Client: How does an antibody grip a surface where greasy side chains lie among charged groups and exposed backbone? It has to cover the former while replacing the water it strips from the latter. My target is an XRE family transcriptional regulator.

Target sequence: MQSVPPLKLSAARNNAGLTQKEAAEKLGISYQTLSQYERNPSGVKLGMLQKMSELYGIPIEFIFFK

Starting antibody Fv: VH: EVKLVESGGGLVKLGGSLKLSCAASGFTLSNDLISWVRQTPEKRLELVAAIDLLNDRIYYPDTVKGLFTISRDNAKNTLYLQMSRLKSEDTALYYCTRESINRPSSRFKSYWGQGTSVTVSS VL: DIVLTQSTSSLSASLGDRVTITCRASQDVLPFLSWYQQRPDGTVKLLIYYAPKLASGVPSRFSGSGSGTDYSLTITNLEQEDIATYFCQQGLQKFFLTFGGGTKLEIK

In silico complex, binder last:
Amino acid sequence: MQSVPPLKLSAARNNAGLTQKEAAEKLGISYQTLSQYERNPSGVKLGMLQKMSELYGIPIEFIFFK
Amino acid sequence: EVKLVESGGGLVKLGGSLKLSCAASGFTLSNDLISWVRQTPEKRLELVAAIDLLNDRIYYPDTVKGLFTISRDNAKNTLYLQMSRLKSEDTALYYCTRESINRPSSRFKSYWGQGTSVTVSS
Amino acid sequence: DIVLTQSTSSLSASLGDRVTITCRASQDVLPFLSWYQQRPDGTVKLLIYYAPKLASGVPSRFSGSGSGTDYSLTITNLEQEDIATYFCQQGLQKFFLTFGGGTKLEIK
Repeated sequence: MQSVPPLKLSAARNNAGLTQKEAAEKLGISYQTLSQYERNPSGVKLGMLQKMSELYGIPIEFIFFK
Repeated sequence: EVKLVESGGGLVKLGGSLKLSCAASGFTLSNDLISWVRQTPEKRLELVAAIDLLNDRIYYPDTVKGLFTISRDNAKNTLYLQMSRLKSEDTALYYCTRESINRPSSRFKSYWGQGTSVTVSS
Repeated sequence: DIVLTQSTSSLSASLGDRVTITCRASQDVLPFLSWYQQRPDGTVKLLIYYAPKLASGVPSRFSGSGSGTDYSLTITNLEQEDIATYFCQQGLQKFFLTFGGGTKLEIK
């Protein structure tokens, strides 16, 4: 196996011990928006991924989609 | 410049109580996970308490739940571990640890204190 | 609980050697596998986090590898300062950390 796939955003959030509601509140978005991001992470802009990286304690390269 | 200094360890009788301190300097409390990890005489490492400073969630493993209590005093930048009804298996070196993401680089950091020794004797 | 097994409890090697320390997890923990160094004086430092990531200030002669349930720490060009006990640690959920039993490295 050559590469590790990106970590699911929901897995990163669960690792941090946060519910969707808690995470969305701290990210400044609705939980519906966070749910959409978790289902379709390729559309999430870099600035939001940076906020998620800081909030979840996960280095951004693990959740970044190229 | 981040420092964690544990204190309050010592010799204590079976069934006794002891309060450990973890004095922190060189950081601002935010996304930090602070944990108490002990090393037994057999050299095994075990988590015994954790607090997420972002949301004040606290976790205790079943082995110490109801016996150990973590608390903090923000004015003194200090965390405490209150230990009660101590048993011989609580004899260990107790470390305070801190995990955080460093801003702005988003790099993961982990810091450990020097440890404070607790001996529970009959 | 997620159990981590370091099958080798103690290991002896020579200066300049390459050594590999293994850690097996009872379930898939990727990428939440870390390696710590505990020096004889009790000082503990993070070496590797989130499987292969080298911690800040750690020499590149340390490397981590593995996935799923099988992980290893490799140290090349062993130096005197590498005398220590090495622990793997999983954090699949951050409040449920568990550690391996440790591998003590001695230099003959």

Consultant: Every structure and outcome we discuss is a prediction, and none rests on a binding measurement. HC and LC mark the antibody's heavy and light chains, each numbered sequentially rather than by an antibody scheme. Each design is compared with the working design, the best so far, which is initially your starting Fv.

Client: What does LC F32V do in CDR-L1?

Consultant: It comes out behind in the prediction. The phenylalanine rests against target L7, N15 and I58, and valine is probably too short to span them. That is an inference, since the mutant has no reliable modelled placement.

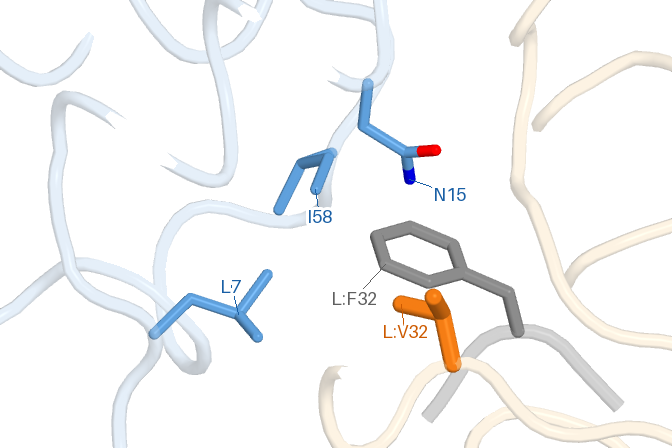
LC F32V near target L7, N15 and I58, with the old side chain gray, the new one orange and target residues blue. Each close-up shows one of several predicted models, with close polar atoms joined by dashes; the text follows the consensus of the predictions, so the two can differ.

Client: And LC Y50K, in CDR-L2?

Consultant: This is predicted to weaken binding. The tyrosine hydrogen-bonds to the backbone of target G57 and covers I58, P59 and F62. Where lysine would sit is uncertain, but a flexible, charged chain seems a poor substitute for a ring on this nonpolar patch.

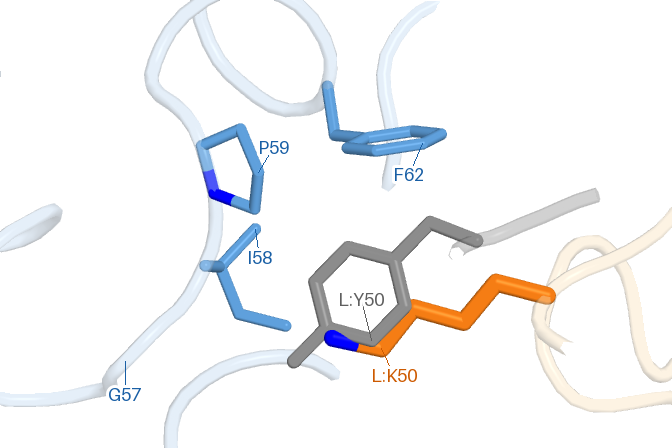
LC Y50K beside target G57, I58, P59 and F62.

Client: Suppose HC R103S, LC Y50H and LC L92F come together.

Consultant: That design is expected to be a weaker binder, and its docking is unresolved. Beforehand, HC R103 only grazes target E54, and LC L92 bonds to target N15 through its backbone. Swapping LC Y50 for a smaller, more polar ring is a plausible cause, but the mutations cannot be separated.

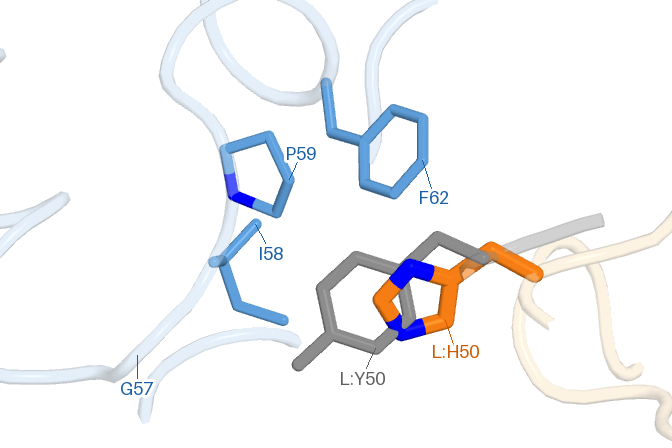
LC Y50H with target G57, I58, P59 and F62.

Client: How about LC F32L?

Consultant: Leucine falls behind in the prediction. It stays hydrophobic but lacks the flat face that phenylalanine presents to target L7, N15 and I58. Shape may therefore matter, though there is no trustworthy model of the new contacts.

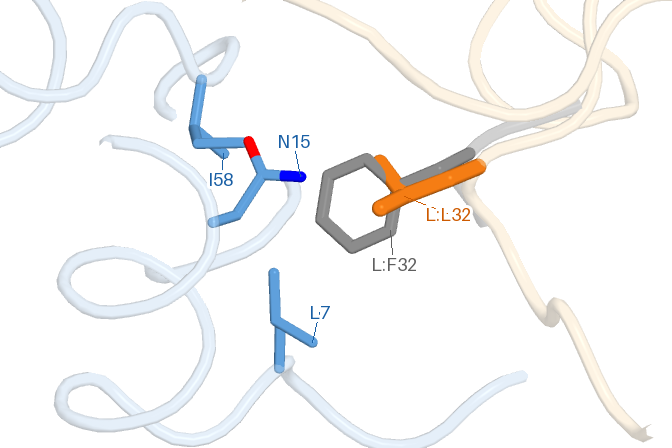
LC F32L laid onto the earlier design's pose, with target L7, N15 and I58.

Client: What happens with LC Y49G, in the framework?

Consultant: Predicted binding is about unchanged, so the working design stays as it is. Neither residue touches the target consistently, yet the antibody shifts. HC P104 gains contact with target G57, I58 and P59, while LC Y50 leaves I58 and P59 and LC K53 leaves F62. The gains and losses may cancel.

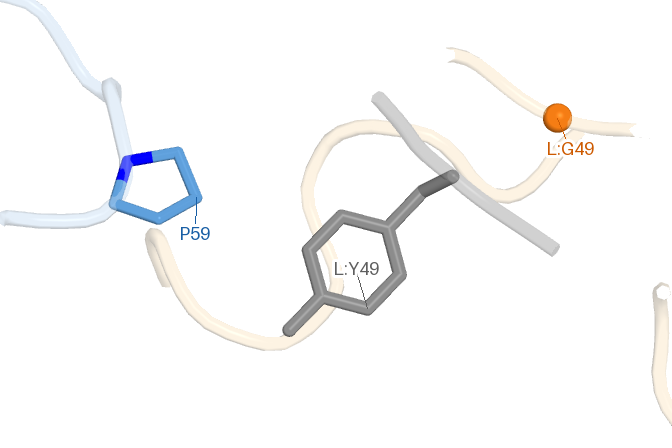
LC Y49G and target P59.

Client: What about HC R57G, in CDR-H2?

Consultant: Weaker binding is expected. The arginine forms a salt bridge with target E22 and a hydrogen bond to the backbone of target G17. Glycine has no side chain to supply either, a likely explanation, although the mutant cannot be placed with confidence.

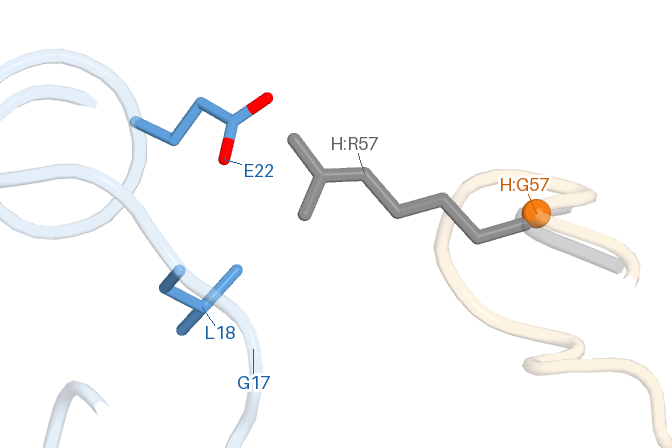
HC R57G laid onto the earlier design's pose, with target G17, L18 and E22.

Client: How do LC P31I, LC A51I and LC L92R fare together?

Consultant: They come out far ahead in the prediction, and all enter the working design. LC I31 keeps proline's contact with target F62 and adds L7, which LC L30 now also reaches, though LC Y50 loses target I58. LC I51 has no lasting contact, and LC R92 retains the backbone bond to target N15. Better burial of L7 is an appealing explanation, but no mutation can take the credit alone.

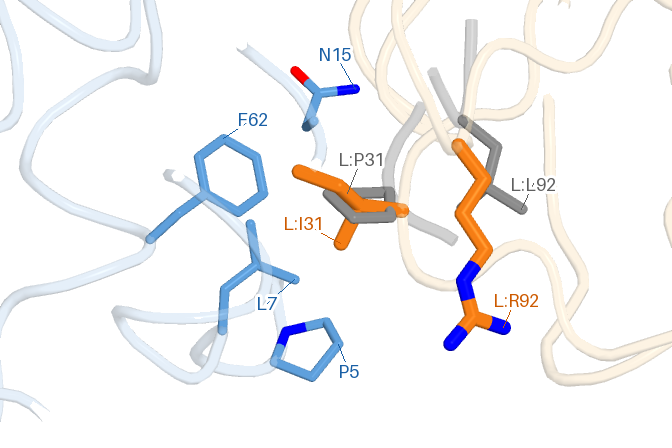
LC P31I and LC L92R with target P5, L7, N15 and F62.

Client: What does HC R57K do?

Consultant: It is predicted to strengthen binding and is carried forward. Lysine keeps the salt bridge to target E22 and the bond to the G17 backbone, while nearby HC N55 gains contact with target L18. The slimmer cation may let the loop settle differently, but its own contacts do not explain the gain.

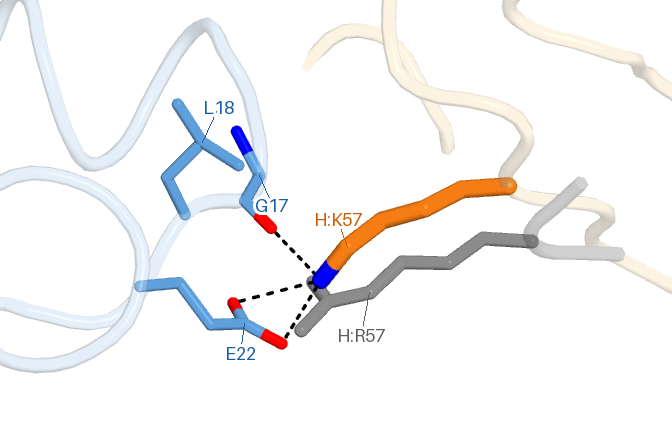
HC R57K beside target G17, L18 and E22.

Client: And LC Y50W with LC R92N and LC K94R?

Consultant: The prediction puts this design far behind. Tryptophan touches target I58 as well as tyrosine's P59 and F62, and LC N92 keeps the backbone bond to target N15. LC R94 holds on to target N15 and A16, adding hydrogen bonds to N15 and the backbone of target Y56. These contacts do not account for the loss, so a busier interface need not be a better one.

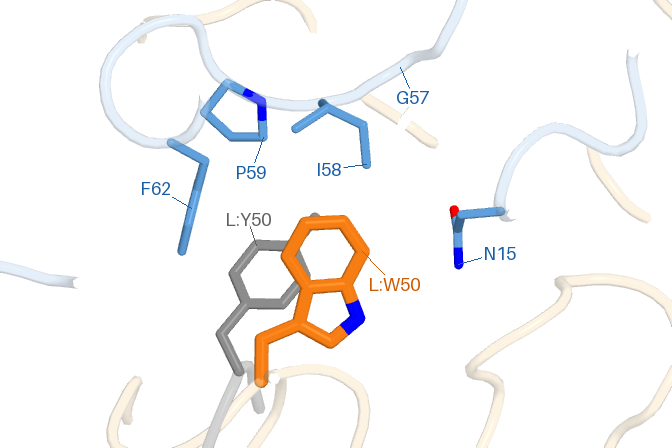
LC Y50W with target N15, G57, I58, P59 and F62.

Client: What follows from HC K57P?

Consultant: A much weaker binder is expected. Proline gives up the links to target E22 and G17, and HC N55 leaves target L18. With neither a charge nor a hydrogen-bond donor, proline cannot do lysine's job, and a bond gained between LC K94 and the backbone of target A16 apparently does not compensate.

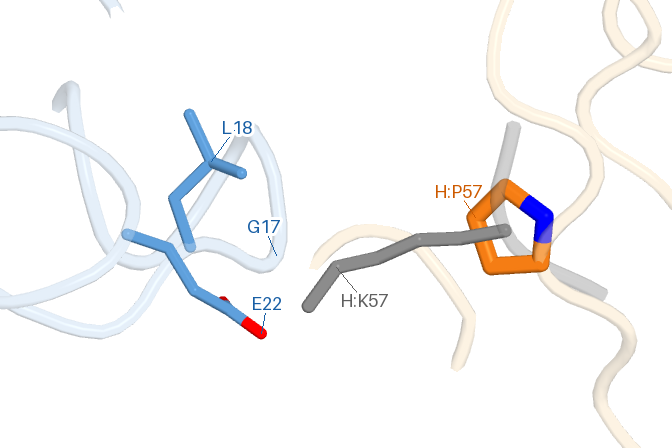
HC K57P near target G17, L18 and E22.

Client: Consider HC K57R, HC I101R and LC K53G.

Consultant: Together they are predicted to weaken binding. HC R57 keeps lysine's partners, but HC N55 loses target L18. In CDR-H3, HC R101 still lies against target G57 and adds a hydrogen bond to N15, while LC G53 abandons target F62. Undoing the favorable lysine and uncovering F62 could both contribute, leaving the effect of HC R101 unknown.

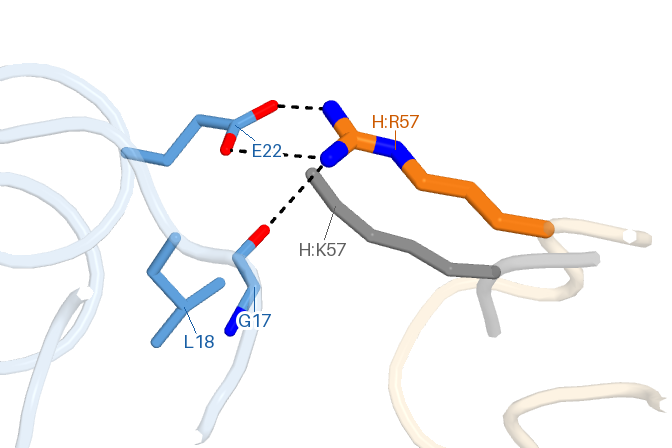
HC K57R with target G17, L18 and E22.

Client: What does LC F32L do in the present working design?

Consultant: It lands far behind in the prediction. Leucine meets target F62 instead of L7, N15 and I58, and the antibody shifts. HC L54 and HC N55 pick up target L55, and HC I101 picks up I58, but LC I31 loses L7. This suggests that the phenylalanine ring helps position the whole interface.

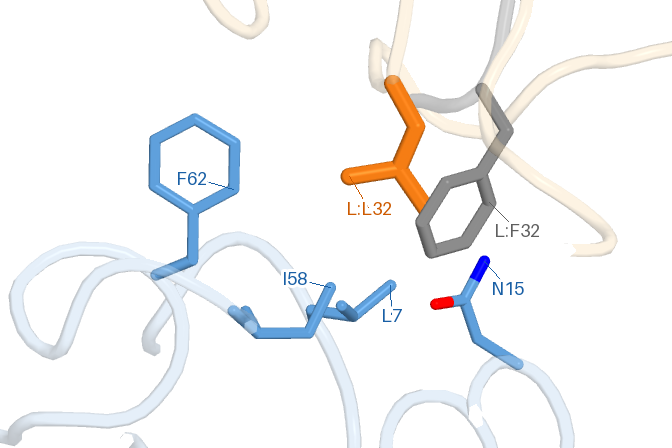
LC F32L among target L7, N15, I58 and F62.

Client: How about HC N31H, HC R103T and LC K53F?

Consultant: This is expected to be a stronger binder and becomes the working design. Where LC K53 touched only target F62, phenylalanine also reaches Q2 and V4, plausibly extending the nonpolar cover. HC N55 trades its contact with target L18 for a hydrogen bond to K26. Neither mutated HC position has a consistent contact before or after, but either could still contribute.

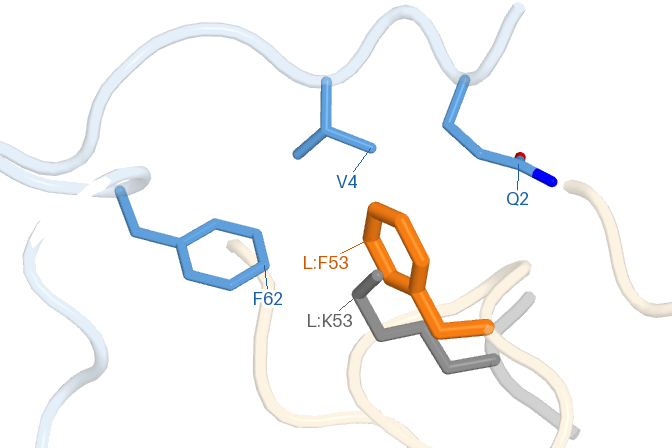
LC K53F beside target Q2, V4 and F62.

Client: What comes of HC D52I, LC L30I and LC F53L?

Consultant: They come out behind in the prediction. HC position 52 merely brushes target A16 either way. LC I30 only skims target L7 and A11, where leucine sat against L7, and LC L53 keeps V4 and F62 but loses Q2. HC N55 also parts from target K26, and LC I31 from V4. Looser packing may be responsible, though the blame cannot be apportioned.

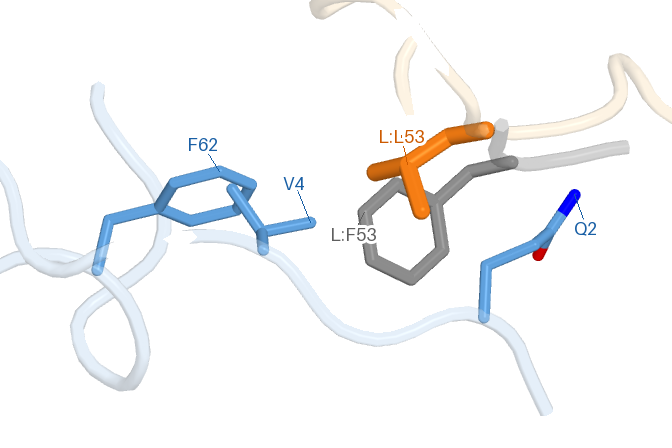
LC F53L with target Q2, V4 and F62.

Client: And HC R107D, LC F32R and LC F53D?

Consultant: Binding is predicted to weaken greatly, and no dependable arrangement emerges. Charges replace the rings that covered target L7 and I58 at one spot and V4 and F62 at another, and burying charge there is probably costly. HC D107 might also repel target E61, which the arginine lightly touched. Their separate shares are unknown.

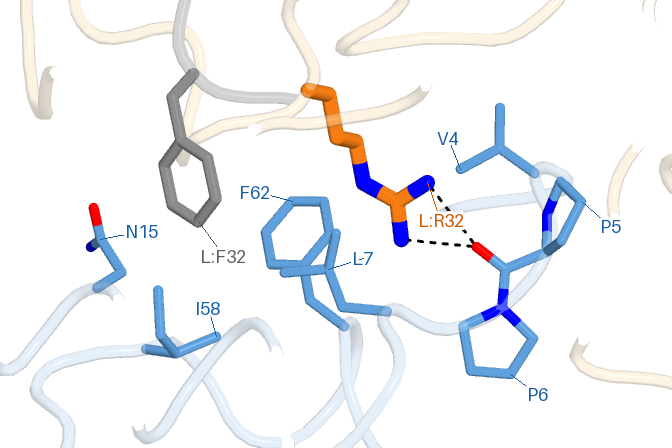
LC F32R with target V4, L7, N15, I58 and F62.

Client: What does LC P52I do in CDR-L2?

Consultant: It comes out ahead in the prediction and joins the working design. Isoleucine keeps proline's contacts with target Q2 and V4 and adds S3, while neighboring LC I51 now meets V4. A larger side chain on a less constrained backbone may fit this N-terminal stretch more closely.

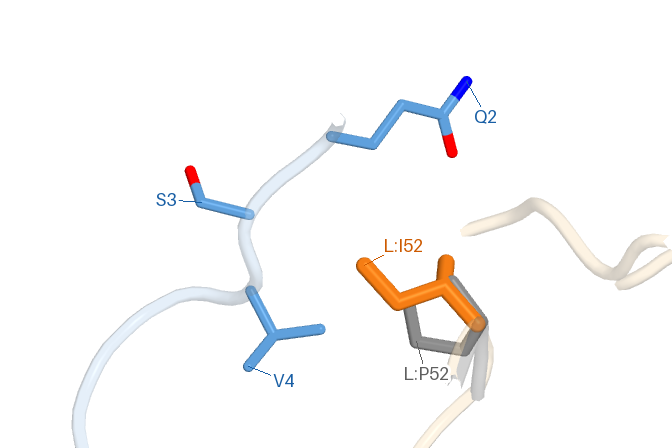
LC P52I alongside target Q2, S3 and V4.

Client: What about LC F32V on this background?

Consultant: It is expected to be a far weaker binder, so phenylalanine stays. Valine loses target L7 and I58 and scarcely reaches N15. LC L30 also loses L7, although HC L54 gains target L55. The improvements elsewhere apparently cannot replace the ring.

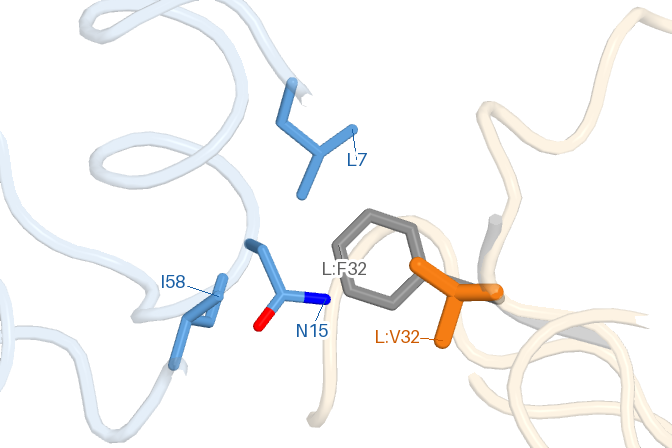
LC F32V near target L7, N15 and I58.

Client: Which design is best overall?

Consultant: The one carrying HC N31H, R57K and R103T with LC P31I, A51I, P52I, K53F and L92R. It comes out far ahead of the start in the prediction, with a confidently modelled interface.

Final design: VH: EVKLVESGGGLVKLGGSLKLSCAASGFTLSHDLISWVRQTPEKRLELVAAIDLLNDKIYYPDTVKGLFTISRDNAKNTLYLQMSRLKSEDTALYYCTRESINTPSSRFKSYWGQGTSVTVSS VL: DIVLTQSTSSLSASLGDRVTITCRASQDVLIFLSWYQQRPDGTVKLLIYYIIFLASGVPSRFSGSGSGTDYSLTITNLEQEDIATYFCQQGRQKFFLTFGGGTKLEIK

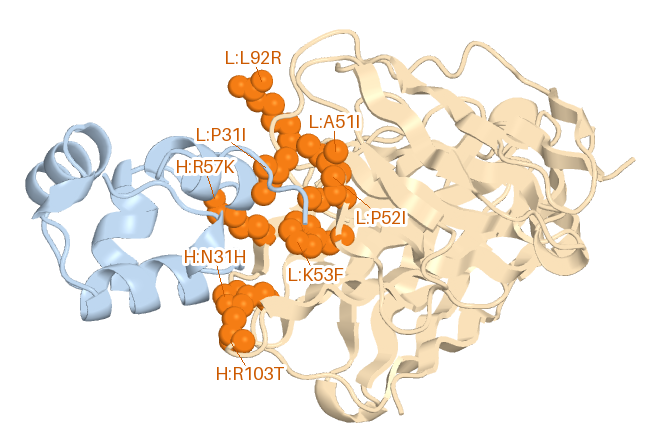
The whole final complex, with the target pale blue, the binder pale orange and side chains that differ from the start as orange spheres.

Client: So what does this target want from a binder?

Consultant: The predictions favor a closely fitted hydrophobic surface on the light chain. LC F32 is central, lying against target L7, N15 and I58, with LC L30 on L7 and LC Y50 on F62. LC I31 and LC F53 cover target V4 and F62, though each arrived with other mutations. Isoleucine at LC position 52, along target Q2 to V4, is favored on its own evidence.

Polar contacts complete the site. HC position 57 favors a positive hydrogen-bond donor for target E22 and G17, with lysine ahead of arginine. The backbones of LC G91, R92 and K94 hold target N15. In the final model, HC N55 also bonds to target K26, HC H31 to the E54 backbone and HC S106 to E61, while HC I101 rests on G57 and P59.

The predictions disfavor smaller aliphatic residues at LC position 32, lysine at LC position 50, and glycine or proline at HC position 57. Combinations that swap LC Y50 for another ring, or put charges in place of the contacting phenylalanines, also fall behind. What they favor is keeping the aromatic core and the salt bridge while extending nonpolar contact toward the target's N-terminus.